Ranking minibinder variants against a Cytophagales hotdog domain

The only cysteine in the target sequence lay on a strand within the binding site, among valine, isoleucine and proline side chains. The site also took in neighbouring strands and helices bearing polar and charged residues. The target was an acyl-ACP thioesterase N-terminal hotdog domain-containing protein from Cytophagales, and its partner was a 66-residue minibinder.

Target sequence: MLAIYESTFEVTAADLDDMQHVNNVRYLQWVQDVSEAAWTQTAKPKWLEQYKWVAINHFIEYKKPAFLGDKILVKTHVQEHTGVKSNRLVRMFNATTGDLLMQSSSWWCMIDANSLKPTRIPKEVTEAFV

Starting binder: SIDDAKVIIDIYFDKKTGRYFAIINIFFKDGRIRMILVSQTAKTKEGAFKNAEIHLQILKDVEALE

The two are predicted to dock like this:
Amino acid sequence: MLAIYESTFEVTAADLDDMQHVNNVRYLQWVQDVSEAAWTQTAKPKWLEQYKWVAINHFIEYKKPAFLGDKILVKTHVQEHTGVKSNRLVRMFNATTGDLLMQSSSWWCMIDANSLKPTRIPKEVTEAFV
Amino acid sequence: SIDDAKVIIDIYFDKKTGRYFAIINIFFKDGRIRMILVSQTAKTKEGAFKNAEIHLQILKDVEALE
Repeated sequence: MLAIYESTFEVTAADLDDMQHVNNVRYLQWVQDVSEAAWTQTAKPKWLEQYKWVAINHFIEYKKPAFLGDKILVKTHVQEHTGVKSNRLVRMFNATTGDLLMQSSSWWCMIDANSLKPTRIPKEVTEAFV
Repeated sequence: SIDDAKVIIDIYFDKKTGRYFAIINIFFKDGRIRMILVSQTAKTKEGAFKNAEIHLQILKDVEALE
């Protein structure tokens, strides 16, 4: 069973662009927010002190717009890891209609919190997110 | 390679949080474009730019491992 993180939130006026749709940059901010939340929920305290994550890239597909007051259901999990990198899939749905609004695949690099250099992901960490 | 790419750092203000954030745009010679949102925000434009520079260096470090 995949370690799936889920959360919900509501679209507010601050999230909208001039066309009254959720701003595309806001989706990216949500991807990063939910990715951090998934990490902090699962990580042991020592991991939170020793490690940080830095985004390498994001591939985002915008499927349908979101509007003021929409309730967003987010589902996310780690698909793959290799050495210092981990791939996280994020999907966001309209919680009312079930429509897929966006999906993303992001590569994240683990870094040592003190040196800020890439570090190999410990096996105990990769096993916690399988 | 990122070292051979054109890099543009754009700074934005997030009204919801009252903080600045950066987006790194990397234009590779083969025409690919990579856009990266810098996860650390800052109270100033200067701080957001500094966060982006640190992030960009990490990206270069990762590329060197590959």

Every structure, gain, loss and neutral effect described here was computed rather than measured. Each candidate was made by mutating the parent, meaning the best binder up to that point.

Candidate 1. For phenylalanine 21 to tyrosine with isoleucine 58 to phenylalanine, the predicted binding verdict was unfavorable. In the parent, Phe21 on the second strand rested against target Val25, while Ile58 on the helix met target Val54 and Ile111. The mutations brought a hydroxyl to one nonpolar contact and extra bulk to the other. No reliable pose emerged to show which mattered, and the parent was kept.

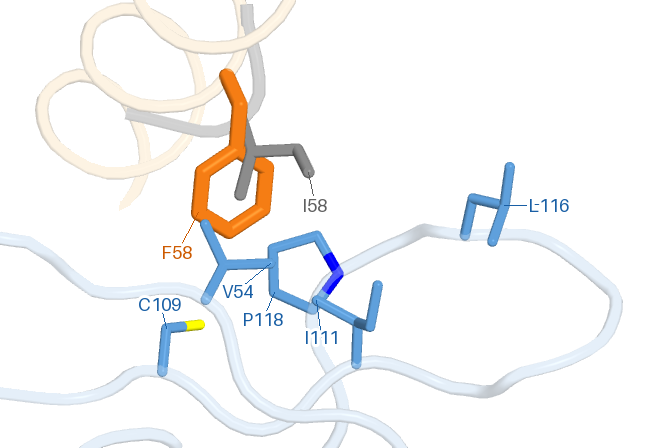
Binder isoleucine 58 to phenylalanine, with the old side chain gray, the new one orange, and target Val54, Cys109, Ile111, Leu116 and Pro118 blue. Here and below, any dashes link polar atoms that lie close in one sampled model; the discussion ignores those that don't recur across predictions.

Candidate 2. As far as modelled binding went, lysine 16 to valine with methionine 35 to tyrosine was detrimental. The binder's loop residue Lys16 had formed a salt bridge with target Asp15 and lain against Ala14 and Arg26, whereas its Met35 only grazed target His58. Valine's lack of charge and reach may explain the loss, but the complex was too uncertain to confirm this. Neither mutation was retained.

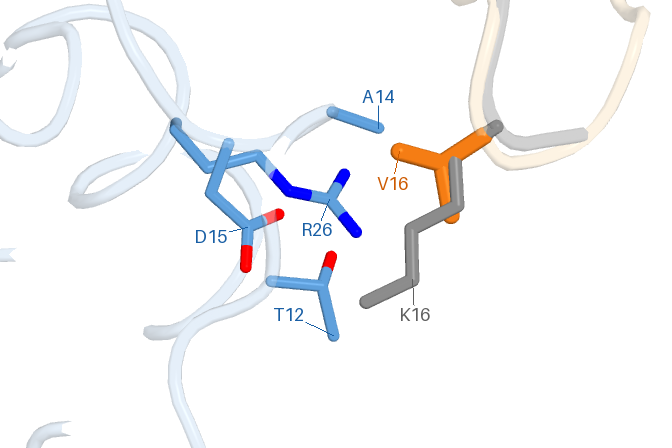
Binder lysine 16 to valine, beside target Thr12, Ala14, Asp15 and Arg26.

Candidate 3. With aspartate 14 to glutamate and valine 62 to arginine, the predicted interaction suffered. Asp14, on the binder's first strand, had paired with target Arg26, and Val62, on its helix, had covered target Cys109 and Pro118. Glutamate preserved the charge, so a long, charged arginine at a nonpolar contact seemed the likelier cause, although the candidate could not be placed with confidence. The parent stayed.

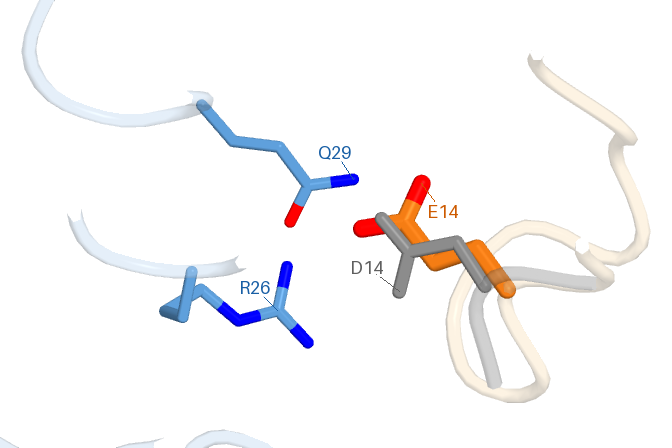
Binder aspartate 14 to glutamate, overlaid on the parent's pose, with target Arg26 and Gln29.

Candidate 4. With aspartate 14 to leucine and leucine 37 to tryptophan, the binder was predicted to grip the target less well. Leucine could not replace the salt bridge to target Arg26. On the binder's third strand, Leu37 had fitted against target Leu28, Gln29 and Gln32, where tryptophan may have been too large. Without a dependable pose, either explanation remained possible, and the pair was dropped.

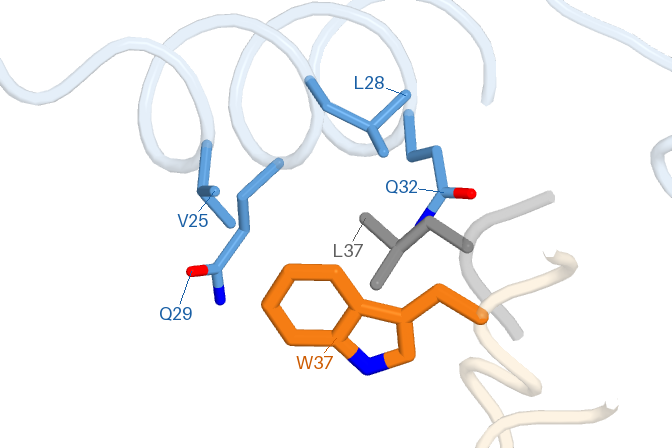
Binder leucine 37 to tryptophan, with target Val25, Leu28, Gln29 and Gln32.

Candidate 5. The computed consequence of aspartate 61 to glutamate with glutamate 66 to tryptophan was a loss in complex formation. Binder Asp61 and Glu66 had formed salt bridges with target Lys117 and Lys85, respectively. Lengthening one acid and removing the other plausibly disturbed this pairing, though the new contacts could not be established. The parent was unchanged.

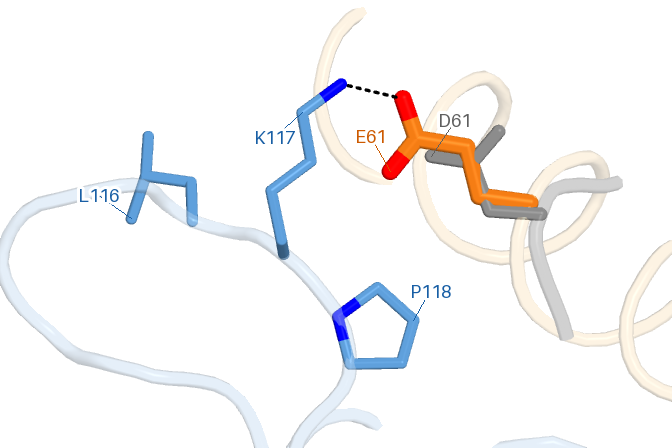
Binder aspartate 61 to glutamate, near target Leu116, Lys117 and Pro118.

Candidate 6. Predicted binding after serine 39 to proline was weaker. Ser39 sat in a binder loop just beyond the third strand and scarcely reached target Gln32. Proline restricts the backbone and lacks an amide hydrogen, so it may have distorted the loop. No trustworthy pose was available to check this, and serine stayed.

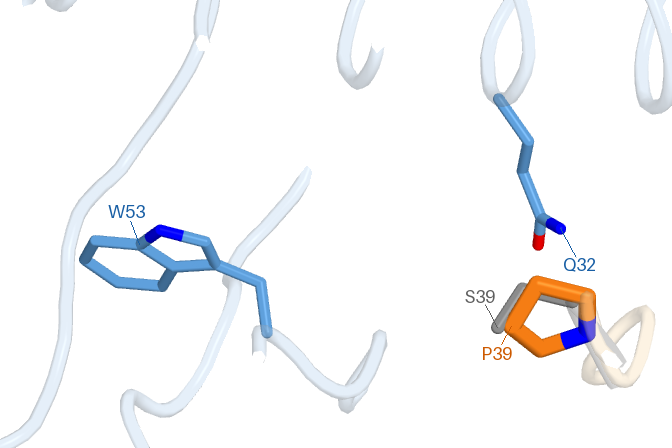
Binder serine 39 to proline, with target Gln32 and Trp53.

Candidate 7. For isoleucine 58 to tryptophan with leucine 59 to methionine, the computed verdict on binding was unfavorable. These neighbours on the binder's helix had lain across the target's strands, Ile58 against target Val54 and Ile111, and Leu59 against target Ile56. Both replacements were hydrophobic, which suggested a problem of shape or size, but the candidate's placement was uncertain. It was set aside.

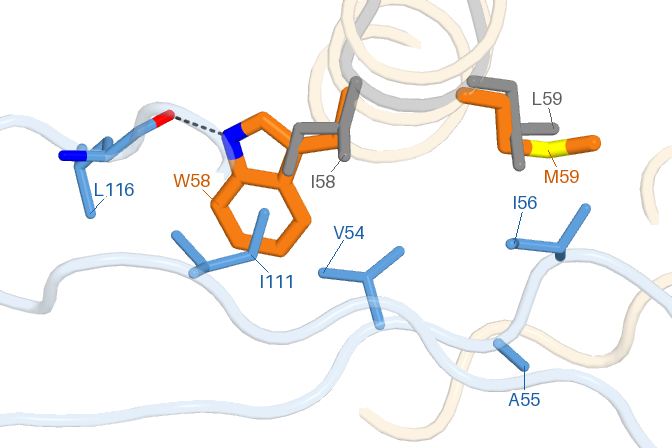
Binder isoleucine 58 to tryptophan and leucine 59 to methionine, with target Val54, Ala55, Ile56, Ile111 and Leu116.

Candidate 8. As far as predicted binding went, serine 39 to glycine was highly beneficial. Like serine, glycine only brushed target Gln32. Elsewhere, binder Met35 gained packing against target Leu28, and binder Lys16 lost its contact with target Arg26. These shifts hardly explained so large a gain. Glycine can adopt backbone angles that strain other residues, so it may have let the loop and adjoining strand settle, a reading consistent with proline's poor showing. This candidate became the parent.

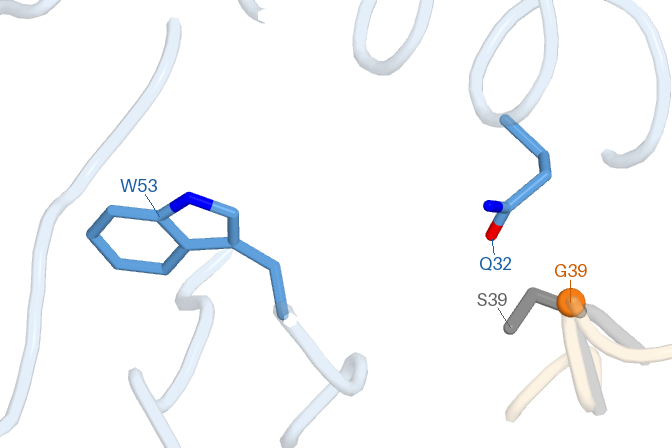
Binder serine 39 to glycine, with target Gln32 and Trp53.

Candidate 9. With isoleucine 58 to phenylalanine alone, the modelled interaction was essentially unaffected. The ring kept the contacts with target Val54 and Ile111 and extended to Cys109 and Pro118, while the binder's third strand gained backbone hydrogen bonds with target His58. However, binder Asp61 lost its salt bridge to target Lys117 and its contact with Pro118, and binder Leu37 left target Gln29. Gains and losses apparently cancelled, and the parent was kept. The result cast some suspicion on the tyrosine in candidate 1, although that candidate had a different parent.

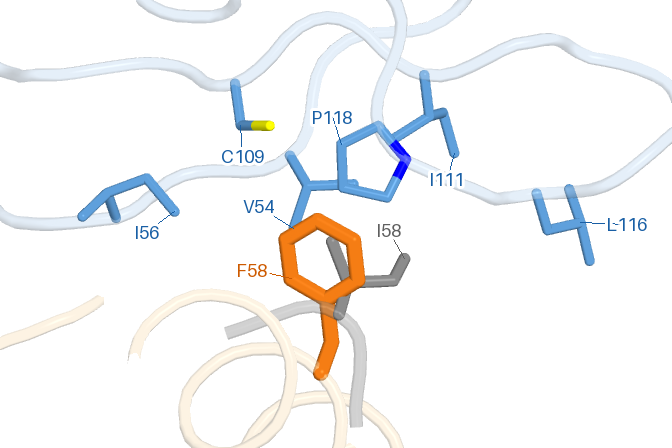
Binder isoleucine 58 to phenylalanine, among target Val54, Ile56, Cys109, Ile111, Leu116 and Pro118.

Candidate 10. With arginine 34 to glutamine and glutamate 53 to leucine, the binder was predicted to grip the target better. Gln34, on the binder's third strand, lay against target Asn57 just as arginine had, and binder position 53 had no lasting target contact before or after. The contacts therefore left the gain unexplained. A shorter, neutral side chain might have suited the strand, or leucine might have steadied the helix. Both mutations were carried forward.

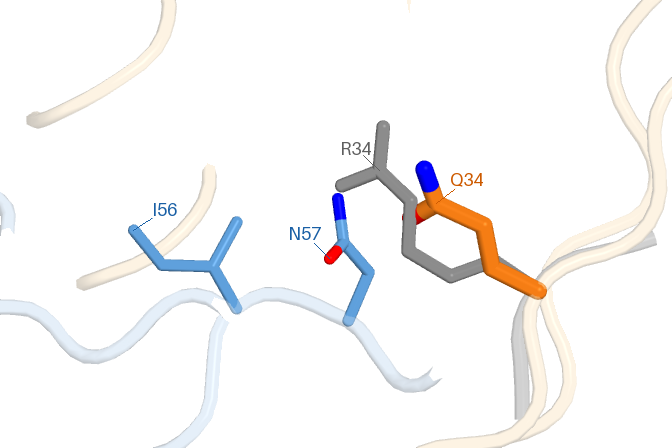
Binder arginine 34 to glutamine, beside target Ile56 and Asn57.

Candidate 11. The predicted consequence of glycine 39 to leucine with histidine 55 to valine was a large loss in complex formation. His55, on the binder's helix, had nestled against target Val54 and Ala55 and hydrogen-bonded to the Ala55 backbone. Valine's side chain could not make that bond, and leucine gave up the loop's glycine. Either could have been costly, and no credible pose distinguished them. The parent stood.

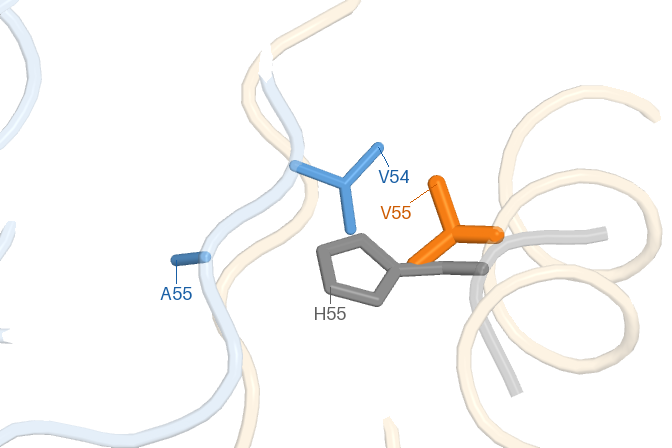
Binder histidine 55 to valine, with target Val54 and Ala55.

Candidate 12. Computed binding after glycine 39 to alanine was weaker. Alanine made fuller contact with target Gln32, yet binder Tyr12 lost its packing against target Val25, and binder Asp14 lost a hydrogen bond to target Gln29. Even a methyl group seemed enough to shift the binder, buying a local contact at the expense of others. Glycine was retained.

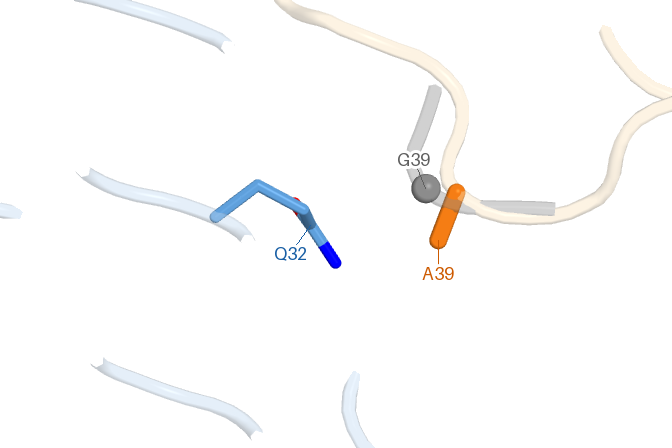
Binder glycine 39 to alanine, next to target Gln32.

Candidate 13. For histidine 55 to methionine with glutamate 66 to alanine, the predicted binding verdict was strongly unfavorable. The mutations removed the side chains that had hydrogen-bonded to target Ala55 and paired with target Lys85, and no convincing complex emerged. Both candidates lacking binder His55 had now fared badly, hinting that its polar ring mattered, though each carried a second mutation. The parent remained.

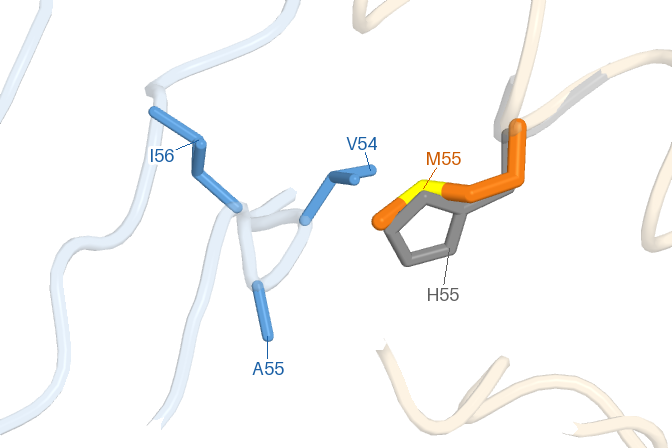
Binder histidine 55 to methionine, with target Val54, Ala55 and Ile56.

Candidate 14. As far as modelled binding went, isoleucine 23 to arginine with valine 62 to lysine was severely detrimental. Binder Ile23 had covered target Val25, and binder Val62 had covered target Cys109 and Pro118. The candidate adopted a different pose, in which its Arg23 had no stable partner and its Lys62 lay against target Phe93 and Gly98, near the like charge of target Lys75. The cost of burying charges on nonpolar surfaces probably disfavored the original arrangement. Both mutations were discarded.

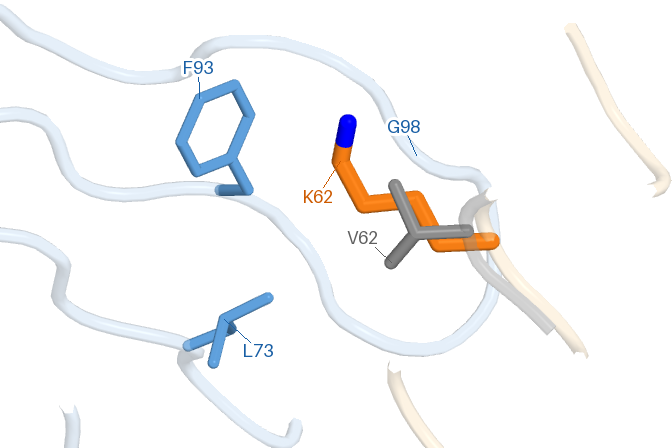
Binder valine 62 to lysine, with the parent overlaid on the candidate's pose, near target Leu73, Phe93 and Gly98.

Candidate 15. With aspartate 14 to histidine and lysine 16 to glutamine, the predicted interaction suffered greatly. The parent's salt bridges to target Arg26 and Asp15 disappeared, leaving binder His14 only skimming target Gln29 and binder Gln16 without a persistent contact. Binder Tyr12 and Phe21 also came away from target Val25, and new packing between binder Val62 and target Lys85 evidently did not compensate. The charged pair appeared to hold the neighbouring aromatic rings in place, and it was kept.

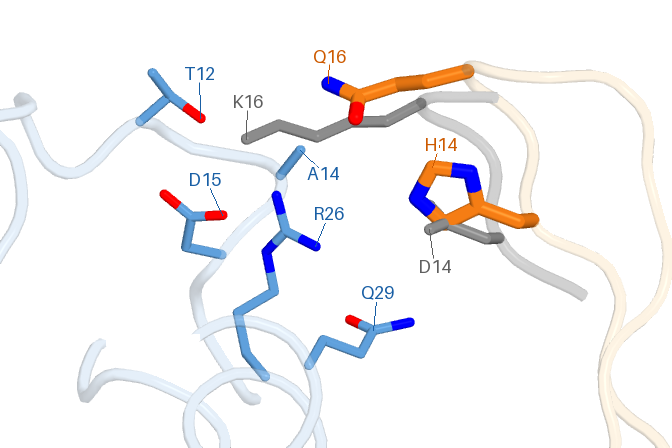
Binder lysine 16 to glutamine and aspartate 14 to histidine, with target Thr12, Ala14, Asp15, Arg26 and Gln29.

Candidate 16. With isoleucine 36 to alanine and leucine 37 to serine, the binder was predicted to grip the target better. Binder Ala36 still met target Ala55 and Ile56. Binder Ser37 stayed against target Leu28 but traded packing on Gln29 and Gln32 for hydrogen bonds to target Gln32 and His58, plus a backbone hydrogen bond to His58. Binder Gln34 gained a hydrogen bond to the backbone of target Ile56, while binder Lys15 and Ile23 reached target Ala14 and Leu28, respectively. Smaller side chains may have let the third strand draw closer, although neither mutation was tested alone. Both were carried forward.

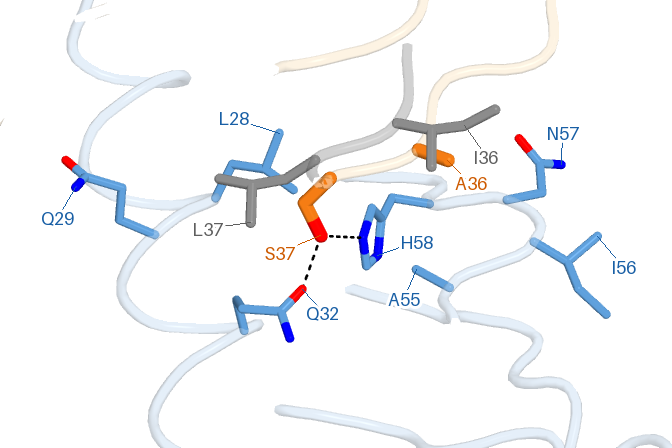
Binder leucine 37 to serine and isoleucine 36 to alanine, with target Leu28, Gln29, Gln32, Ala55, Ile56, Asn57 and His58.

Candidate 16 was the best overall, ranking far above the start with a confidently predicted interface. It carried arginine 34 to glutamine, isoleucine 36 to alanine, leucine 37 to serine, serine 39 to glycine and glutamate 53 to leucine.

Final binder: SIDDAKVIIDIYFDKKTGRYFAIINIFFKDGRIQMASVGQTAKTKEGAFKNALIHLQILKDVEALE

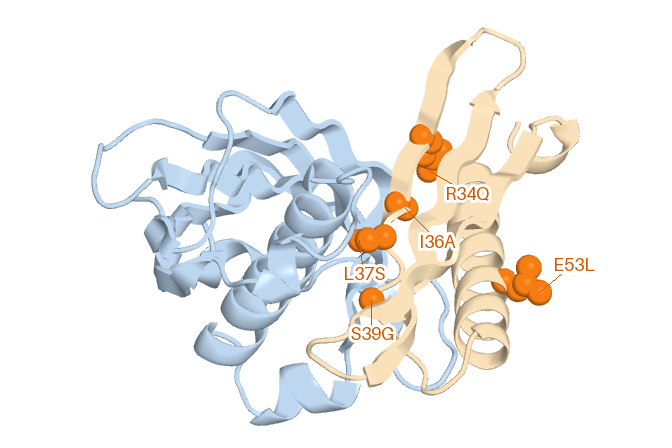
The whole final complex, with the target pale blue, the binder pale orange and the side chains that differ from the start as orange spheres.

Against this target, the predictions favored a binder with a slim third strand able to hydrogen-bond along target Ile56, Asn57 and His58. Binder Gln34, Met35, Ala36 and Ser37 supplied that surface. The clearest single preference was for glycine at binder position 39, just beyond the strand.

Around the target's helices, the predictions favored an acid at binder position 14 and a base at 16, opposite target Arg26 and Asp15, with binder Tyr12, Phe21 and Ile23 covering target Val25. On the binder's helix, they favored keeping His55 bonded to the target backbone and aliphatic side chains at 58, 59, 62 and 65 over the nonpolar surface around the cysteine, with phenylalanine tolerated at 58. Binder acids at 61 and 66 met target Lys117 and Lys85.

The changes to avoid, inferred mostly from paired mutations, were removing salt bridges, replacing binder His55, putting charges at binder positions 23 and 62, introducing tryptophan at 37 or 58, and giving position 39 a side chain.